# Reshaping a nanobody against HypA

Our target is the hydrogenase maturation factor HypA from Azospirillum.

Target sequence: MHELSLCERLLDLLQEESRRHAFRRVTRIRLAVGQFACVDPDALRFAFDVVRRDTLADGAAVDIVQPPGLVWCDDCACEREVPSRLACCPTCGGQRLSPRGGDDLTLVELEVV

Starting nanobody, numbered sequentially along the chain: QVQLQESGGGLVQPGGSLRLSCAASGRDFSAIAMGWFRQAPGKGREFVASILLSNDSTDYTDSVKGRFTISRDNAKNTMYLQMNNLKPEDTATYYCARIPYRLSGEGAGPVYHWGQGTQVTVSS

Predicted structure:
């Protein structure tokens, strides 16, 4: 379960941060799940709801944003942002696109008390 | 929408000092990592300094080590960059940013939100 492992890594990070910065609870978490990350945000949220029960992150608001995919367009010879893996180049309509980014899962923001 | 506001830039002579501030509205300063970047005219943005909330670790690009100090004040939701012994090569627009922590790999994630920037000019 890839999503479960990511959620366990997130929880481990939060617990380490709590020890170092003397906070006791997490009130808000913002995650970025890139359009190319091969991770379903709803599945990730569900897995995290299971893993976080009775932890410092239980009850925290979880916001998930999905940054666009980044591709290299051979016809334009530059990088483009695309909304999905199925898109054509938004400028020229070409289909010769190579992935360059937008496949990250990141912790963007954390609020604590 | 989180807003980052840089301030403290200006015109100084070589060898001078400035302190930049980055204030975050909406209390986003509780982000895992924050950093400063700069962009000289006609060039791309480059990393200058970062600070991690996890252990207060700092990191600096080589050209500013020993001259610049990044710090934060959580009570004021503000990050600072103290710049000493400024050189003409430090002339740039300075931006603050939240630095995402990558969960699906190692290293810093891509920056999604930039401040508006503050100009630093170092000239004789």
């Amino acid at each position: 379960m890839h999503e479960l492992s990511l959620c366990e890594r997130l929880l481990d990070l939060l617990q380490e941060e709590s020890r170092r910065h003397a906070f006791r609870r997490v009130t808000r978490i913002r995650l970025a799940v890139g359009q190319f990350a091969c991770v379903d945000p709803d599945a990730l949220r569900f897995a995290f709801d299971v893993v976080r029960r009775d932890t410092l992150a239980d009850g925290a608001a979880v916001d998930i944003v999905q940054p666009p995919g980044l591709v290299w367009c051979d016809d334009c010879a530059c990088e483009r942002e695309v909304p999905s893996r199925l898109a054509c180049c938004p400028t020229c309509g070409g289909q010769r696109l190579s992935p360059r980014g937008g496949d990250d899962l990141t912790l963007v923001e954390l609020e604590v008390v | 929408q989180v807003q980052l506001q840089e301030s403290g830039g200006g015109l100084v002579q070589p060898g001078g000092s400035l302190r930049l501030s980055c204030a975050a509205s909406g209390r986003d300063f509780s982000a895992i990592a924050m950093g400063w970047f700069r962009q000289a005219p006609g060039k791309g943005r480059e990393f200058v300094a970062s600070i991690l909330l996890s252990n207060d670790s700092t990191d600096y690009t080589d050209s500013v080590k020993g001259r610049f100090t990044i710090s934060r004040d959580n009570a004021k939701n503000t990050m600072y960059l103290q710049m000493n012994n400024l050189k003409p090569e430090d002339t740039a627009t300075y931006y603050c940013a939240r630095i995402p922590y990558r969960l699906s790999g190692e290293g810093a994630g891509p920056v999604y939100h930039w401040g508006q920037g503050t100009q630093v000019t170092v000239s004789s």

Every structure and binding effect we discuss is a computed prediction, not a measurement.

## Round 1: Ala31Val and Leu103Gly

We begin in the binder's CDR1, where Ala31 grazes target residues 108 to 110, and its CDR3, where Leu103 rests against the target's Leu10, Leu105 and Thr106. With Ala31Val and Leu103Gly, the binder may well bind far less avidly, the prediction says.

No reliable pose emerges. Glycine removes a hydrophobic side chain and loosens the backbone, a plausible cause, though valine may contribute. We keep the starting design.

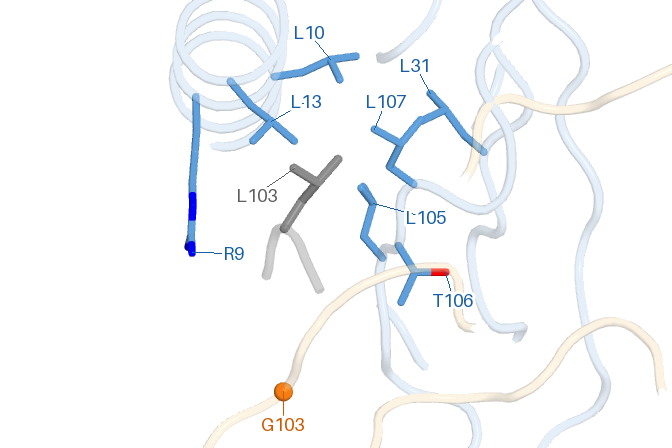
Leu103Gly is laid onto the earlier pose near target Leu10, Leu105 and Thr106, with the old side chain gray, the new orange and target residues blue. In every panel, a dashed line is a polar contact in that particular model; the description keeps to bonds found in a majority of the models.

## Round 2: Ile32Val and Leu103Ile

The binder's Ile32 leans on target Leu107 and Leu110, while its Leu103 also hydrogen-bonds through its backbone to target Arg9 and Leu105. The Ile32Val, Leu103Ile variant's affinity is estimated to be higher than that of the running best.

Val32 keeps both partners. Ile103 keeps the hydrogen bonds and trades target Thr106 for Leu6 and Leu107, so its branching may suit this leucine cluster between helix and strand. We carry both substitutions forward.

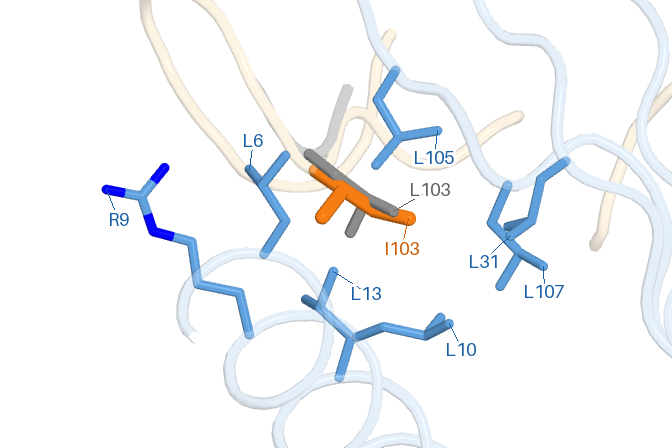
Leu103Ile is shown with target Leu6, Leu10, Leu105 and Leu107.

## Round 3: Ser30Gly and Gly105Asp

On the binder, Ser30 sits against target Val108, and Gly105 now only brushes target Asp104. If we introduce Ser30Gly and Gly105Asp, what we see is much tighter predicted binding.

Asp105 hydrogen-bonds to target His2 and Ser5, plausibly fastening CDR3 to the start of the helix. Gly30 largely lets go of Val108. Binder Phe29 and Ala108 gain contacts with target Pro67 and Leu13 respectively, although two CDR3 hydrogen bonds disappear. We cannot divide the credit, and the pair joins the running best.

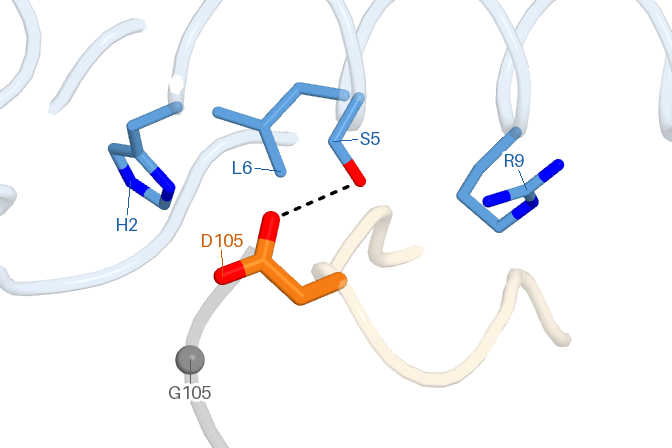
Gly105Asp is shown by target His2 and Ser5, with the old binder laid onto the new pose.

## Round 4: Phe29Leu and Pro100Thr

The binder's Phe29 covers target Val65, Pro67 and Val108, and its Pro100 touches target Thr106 and Val108. Should the binder carry Phe29Leu and Pro100Thr, its affinity is expected to rise.

Leu29 holds the same hydrophobic patch and adds a backbone hydrogen bond to target Arg30. Thr100 retains only Val108, and binder Val32 picks up target Glu109. Perhaps shedding two rings lets the loops settle against the strands. We keep both.

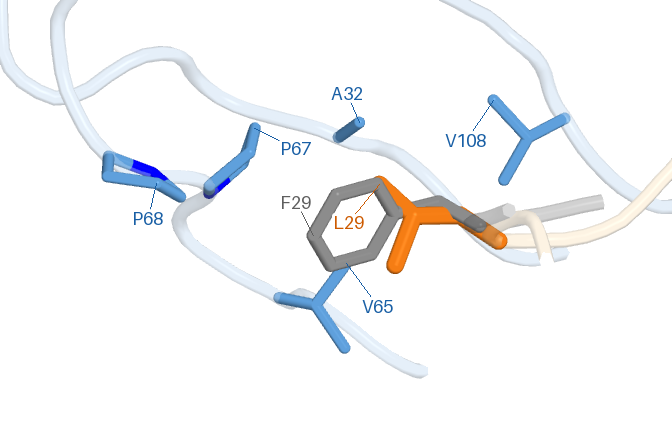
Phe29Leu appears beside target Val65, Pro67 and Val108.

## Round 5: Leu29Thr and Asp105Gly

Now we revisit the binder's Leu29, on that patch, and its Asp105, bonded to target His2 and Ser5. Looking at Leu29Thr with Asp105Gly, the computed binding verdict is unfavorable.

The smaller, polar Thr29 scarcely reaches target Val108, and Gly105 merely skims target Arg9. The two CDR3 hydrogen bonds lost earlier return, but apparently cannot make up for weakening both sites. We drop the pair.

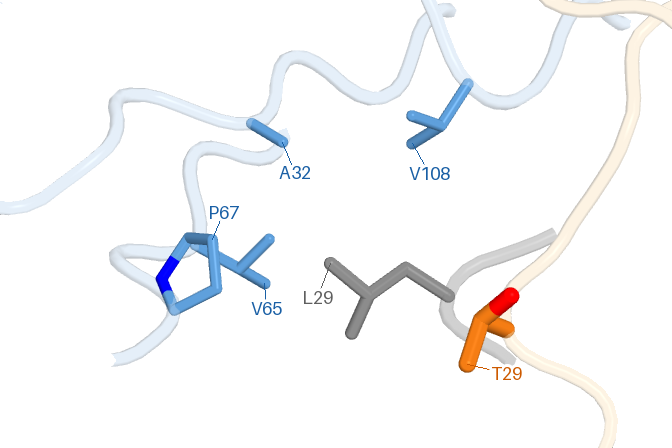
Leu29Thr is drawn with target Val65, Pro67 and Val108.

## Round 6: Ser54Asn and Ile103Ala

In the binder's CDR2, Ser54 touches target Glu111 and hydrogen-bonds to the backbone of target Val112. Binder Ile103 nestles among target Leu6, Arg9, Leu10 and Leu105. With Ser54Asn and Ile103Ala, the modelled binder may well hold the target far less avidly.

Asn54 preserves serine's contacts. Ala103 keeps its backbone bond to Leu105 but packs only against Leu10, so an underfilled leucine cluster is our likelier explanation. Neither substitution stays.

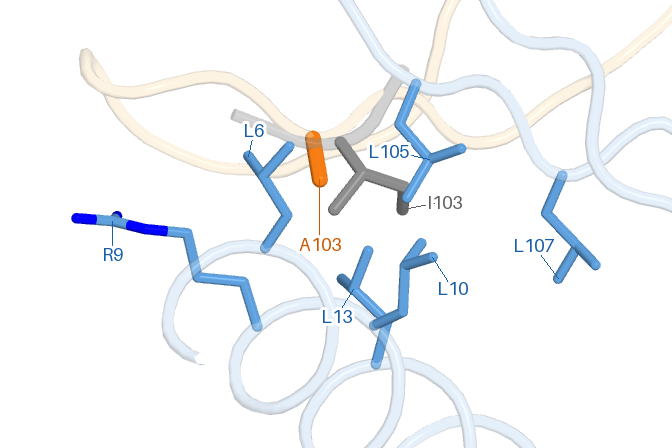
Ile103Ala is shown among target Leu6, Arg9, Leu10 and Leu105.

## Round 7: Leu52Pro and Glu106Pro

Binder Leu52, in CDR2, lies against target His21 and Phe23, whereas binder Glu106, in CDR3, hardly meets target Arg9. The Leu52Pro, Glu106Pro variant's affinity is estimated to be far below that of the running best.

We get no trustworthy pose. Proline restricts the backbone and removes its hydrogen-bond donor, so either loop might be distorted, and leucine's packing is probably lost too. We discard both.

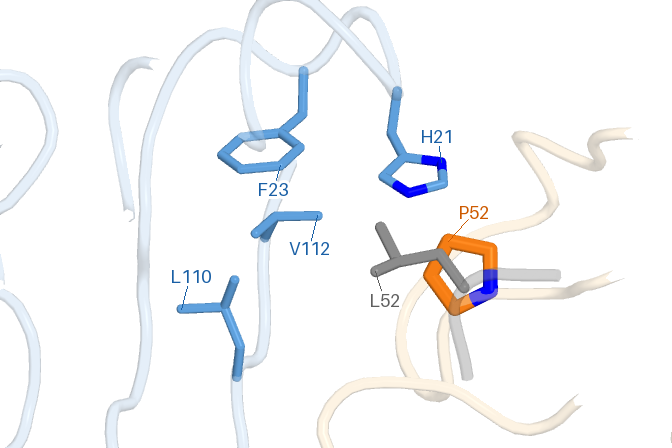
Leu52Pro is shown near target His21 and Phe23.

## Round 8: Asp59Ala and Gly107Pro

Here are two peripheral binder residues: Asp59 grazes target Arg20 and His21, and Gly107 grazes target Arg9. If we introduce Asp59Ala and Gly107Pro, we see looser binding in the prediction.

Ala59 packs against Arg20, but Pro107 finds no lasting partner, and binder Asp105 loses its bonds to target His2 and Ser5. Proline may bend CDR3 away from that attachment. The running best stands.

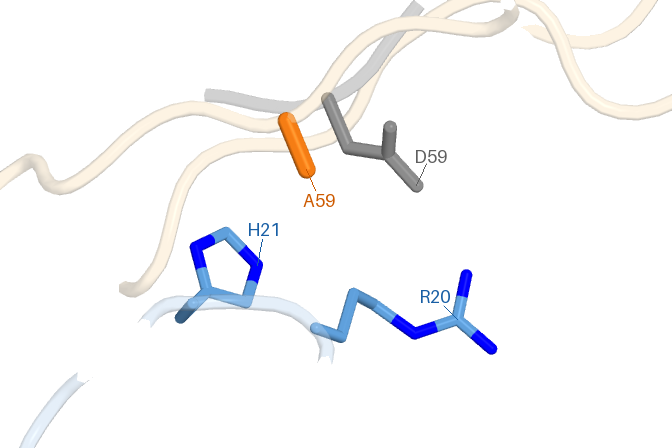
Asp59Ala appears next to target Arg20 and His21.

## Round 9: Asp59Gly and Tyr101Arg

We pair the binder's lightly engaged Asp59 with its Tyr101, which packs against target Leu13 and Leu107, hydrogen-bonds to Glu17 and pairs backbones with Leu107. Should the binder carry Asp59Gly and Tyr101Arg, its predicted affinity falls sharply.

Gly59 has no stable contact. Arg101 keeps the backbone bond and forms a salt bridge with Glu17, but stops packing against Leu107 and approaches the target's positive Arg20. Repulsion and poorer packing may outweigh the bridge. We keep neither.

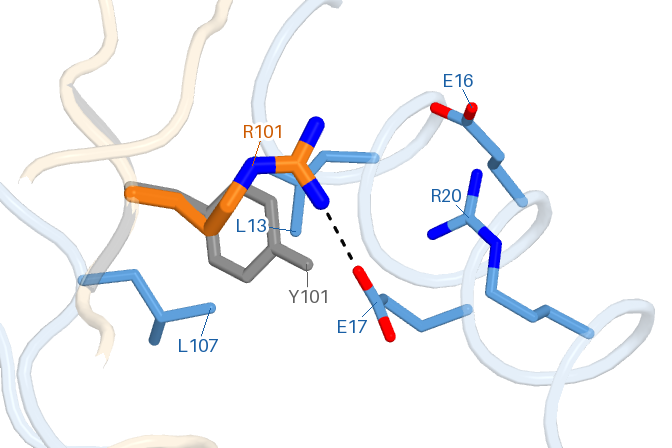
Tyr101Arg is drawn with target Leu13, Glu17, Arg20 and Leu107.

## Round 10: Ser54Asp and Ser104Gly

Back to binder Ser54, beside target Glu111 and Val112, along with binder Ser104, which only brushes target Leu6 and Arg9. Looking at Ser54Asp with Ser104Gly, the predicted verdict is strongly unfavorable.

The nanobody adopts a different pose, with Asp54 disengaged and Gly104 skimming target Val108 and Glu109. Aspartate might be repelled by Glu111, or glycine might slacken CDR3; the altered pose cannot tell us which. Both are dropped.

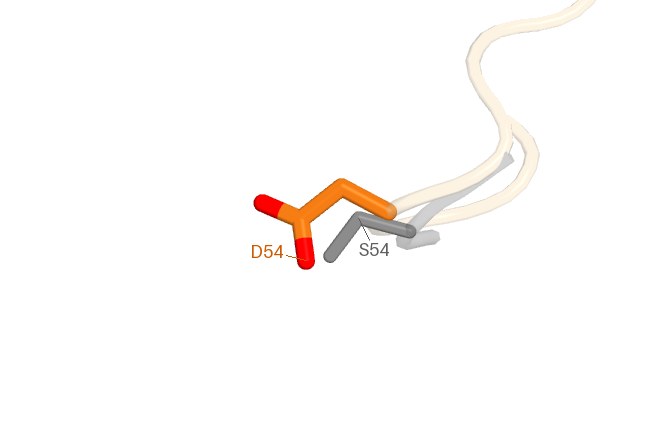
Ser54Asp is shown with the old binder laid onto the new pose and no target residue close enough to draw.

## Round 11: Ser54Leu and Asp105Ile

These binder residues both make hydrogen bonds, Ser54 to target Val112 and Asp105 to target His2 and Ser5. With Ser54Leu and Asp105Ile, the binder may well bind less avidly, by our computation.

Leu54 packs against target Phe23, Leu110 and Val112, and Ile105 against Ser5 and Leu6. Neither side chain can hydrogen-bond, and CDR1 loses some packing, so the added hydrophobic contact seems a poor trade. We leave them behind.

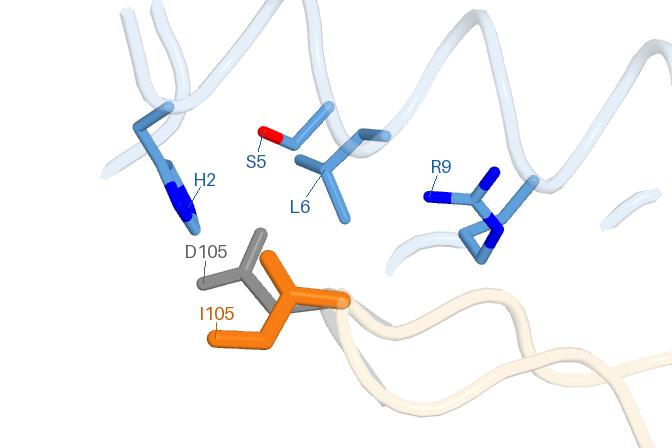
Asp105Ile sits beside target His2, Ser5 and Leu6.

## Round 12: Ile103Asn and Glu106Trp

Binder Ile103 occupies the target's leucine cluster, while binder Glu106 lies at the fringe by target Arg9. The Ile103Asn, Glu106Trp variant's affinity is estimated to be much lower than that of the running best.

Asn103 hydrogen-bonds to the backbone of target Leu6 but packs only against Leu105. Trp106 hardly engages the target. A polar amide probably suits these leucines poorly, though tryptophan may share the blame. Neither goes forward.

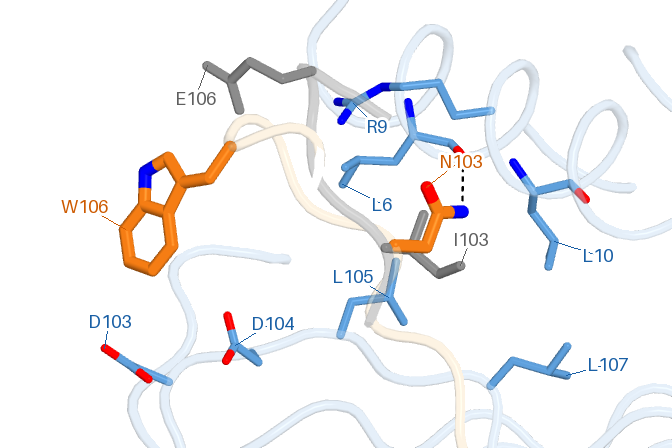
Ile103Asn and Glu106Trp are shown with target Leu6, Arg9, Leu10, Asp104 and Leu105.

## Round 13: Asp105Tyr and Ala108Trp

Along the target helix, binder Asp105 bonds to His2 and Ser5, and binder Ala108 touches Leu13. If we introduce Asp105Tyr and Ala108Trp, what we see is steady predicted binding.

Tyr105 still hydrogen-bonds to His2 and packs against it and Leu6, while Trp108 spreads over target Asp12, Leu13 and Glu16. This surface appears to accept large rings without rewarding them, and position 105 may not need a charge. The running best stays.

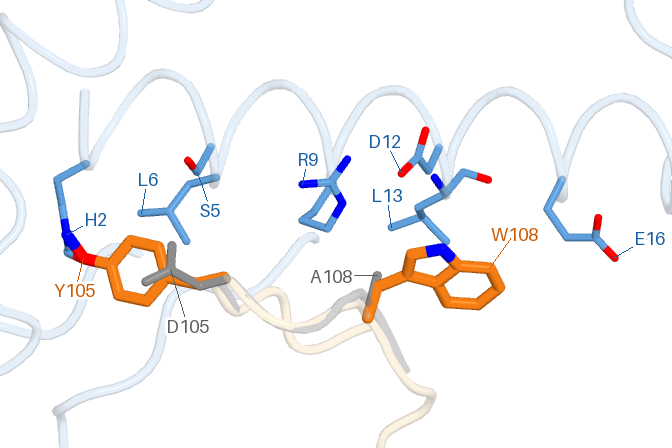
Asp105Tyr and Ala108Trp appear with target His2, Leu6, Asp12, Leu13 and Glu16.

## Round 14: Val32Ala and Ser57His

The binder's Val32 rests on target Leu107, Glu109 and Leu110, and its Ser57 touches and hydrogen-bonds to target His21. Should the binder carry Val32Ala and Ser57His, its affinity is expected to fall.

Ala32 exchanges its packing for a backbone bond to target Val108. His57 touches His21 without the hydrogen bond, and binder Leu29 loses most of its contacts. Any of these losses could matter, and we drop the pair.

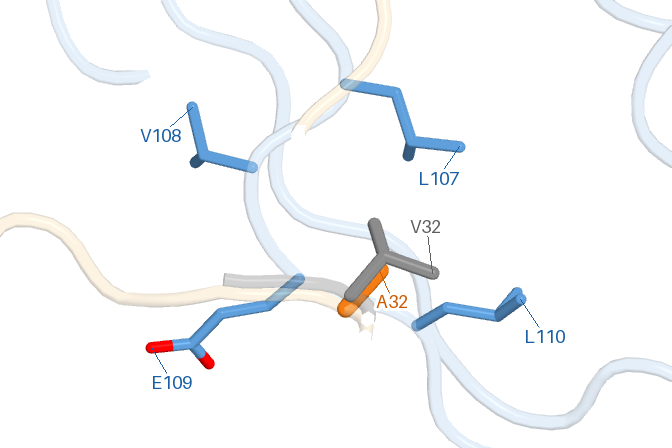
Val32Ala is drawn against target Leu107, Val108, Glu109 and Leu110.

## Round 15: Arg102Lys and Glu106Tyr

Binder Arg102 packs against target Asp104 and forms a salt bridge with it, while binder Glu106 just reaches target Arg9. Looking at Arg102Lys with Glu106Tyr, the computed verdict is neutral.

Lysine preserves the bridge and the packing, and Tyr106 remains marginal, which probably explains why little changes. We keep the running best.

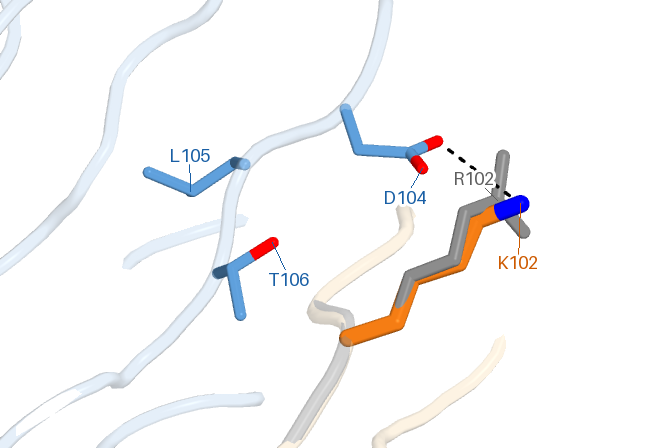
Arg102Lys is shown beside target Asp104.

## Round 16: Arg102Val and Ser104Met

Again we take binder Arg102, bridged to target Asp104, now with binder Ser104, loosely beside target Leu6 and Arg9. With Arg102Val and Ser104Met, the binder may well bind just as before, the prediction suggests.

Val102 still touches Asp104 without a salt bridge, and Met104 stays peripheral. The bridge thus looks dispensable, although new CDR2 contacts with target Arg20 and His21 may compensate. Neither substitution is adopted.

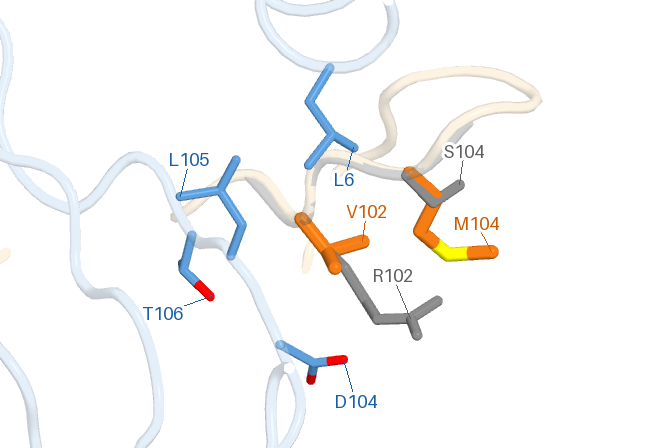
Arg102Val and Ser104Met are shown with target Leu6 and Asp104.

## What HypA wants from a binder

Our overall best comes from round 4 and carries Phe29Leu, Ser30Gly, Ile32Val, Pro100Thr, Leu103Ile and Gly105Asp. Its interface is modelled with confidence, and its predicted binding is far stronger than the starting design's.

Final sequence: QVQLQESGGGLVQPGGSLRLSCAASGRDLGAVAMGWFRQAPGKGREFVASILLSNDSTDYTDSVKGRFTISRDNAKNTMYLQMNNLKPEDTATYYCARITYRISDEGAGPVYHWGQGTQVTVSS

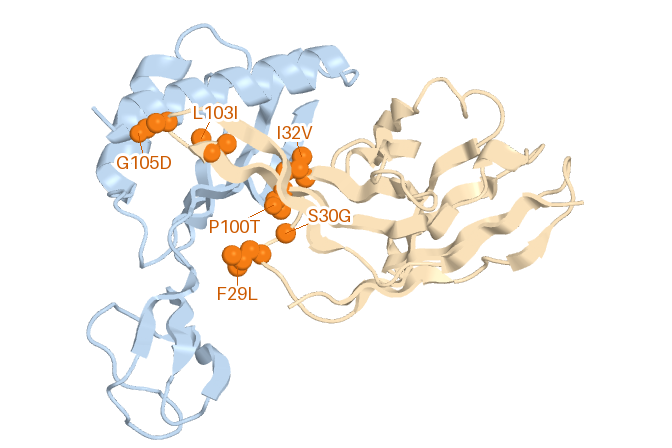
The final complex has the target in pale blue and the binder in pale orange, with side chains that differ from the start as orange spheres.

Because substitutions came in pairs, our preferences for single positions are inferences. The predictions favor a CDR3 that pairs its backbone with the target strand at Leu105 and Leu107. They favor a branched hydrophobe, isoleucine, at binder position 103 among target Leu6, Leu10 and Leu105, and tyrosine at binder position 101, spanning target Leu13, Glu17 and Leu107. Binder position 105 fares best with a side chain that hydrogen-bonds to target His2, such as aspartate or tyrosine.

In CDR1, they favor moderate hydrophobes: Leu29 on target Val65, Pro67 and Val108, and Val32 on target Leu107 and Leu110. In CDR2, they favor Leu52 against target His21 and Phe23, with small hydrogen-bonding serines at 54 and 57. Binder positions 102, 104, 106 and 108 accept some alternatives without predicted gain.

The predictions argue against small or polar residues at binder position 103, shrinking Leu29 or Val32, positive charge near target Arg20, negative charge near target Glu111, and prolines at binder positions 52, 106 and 107.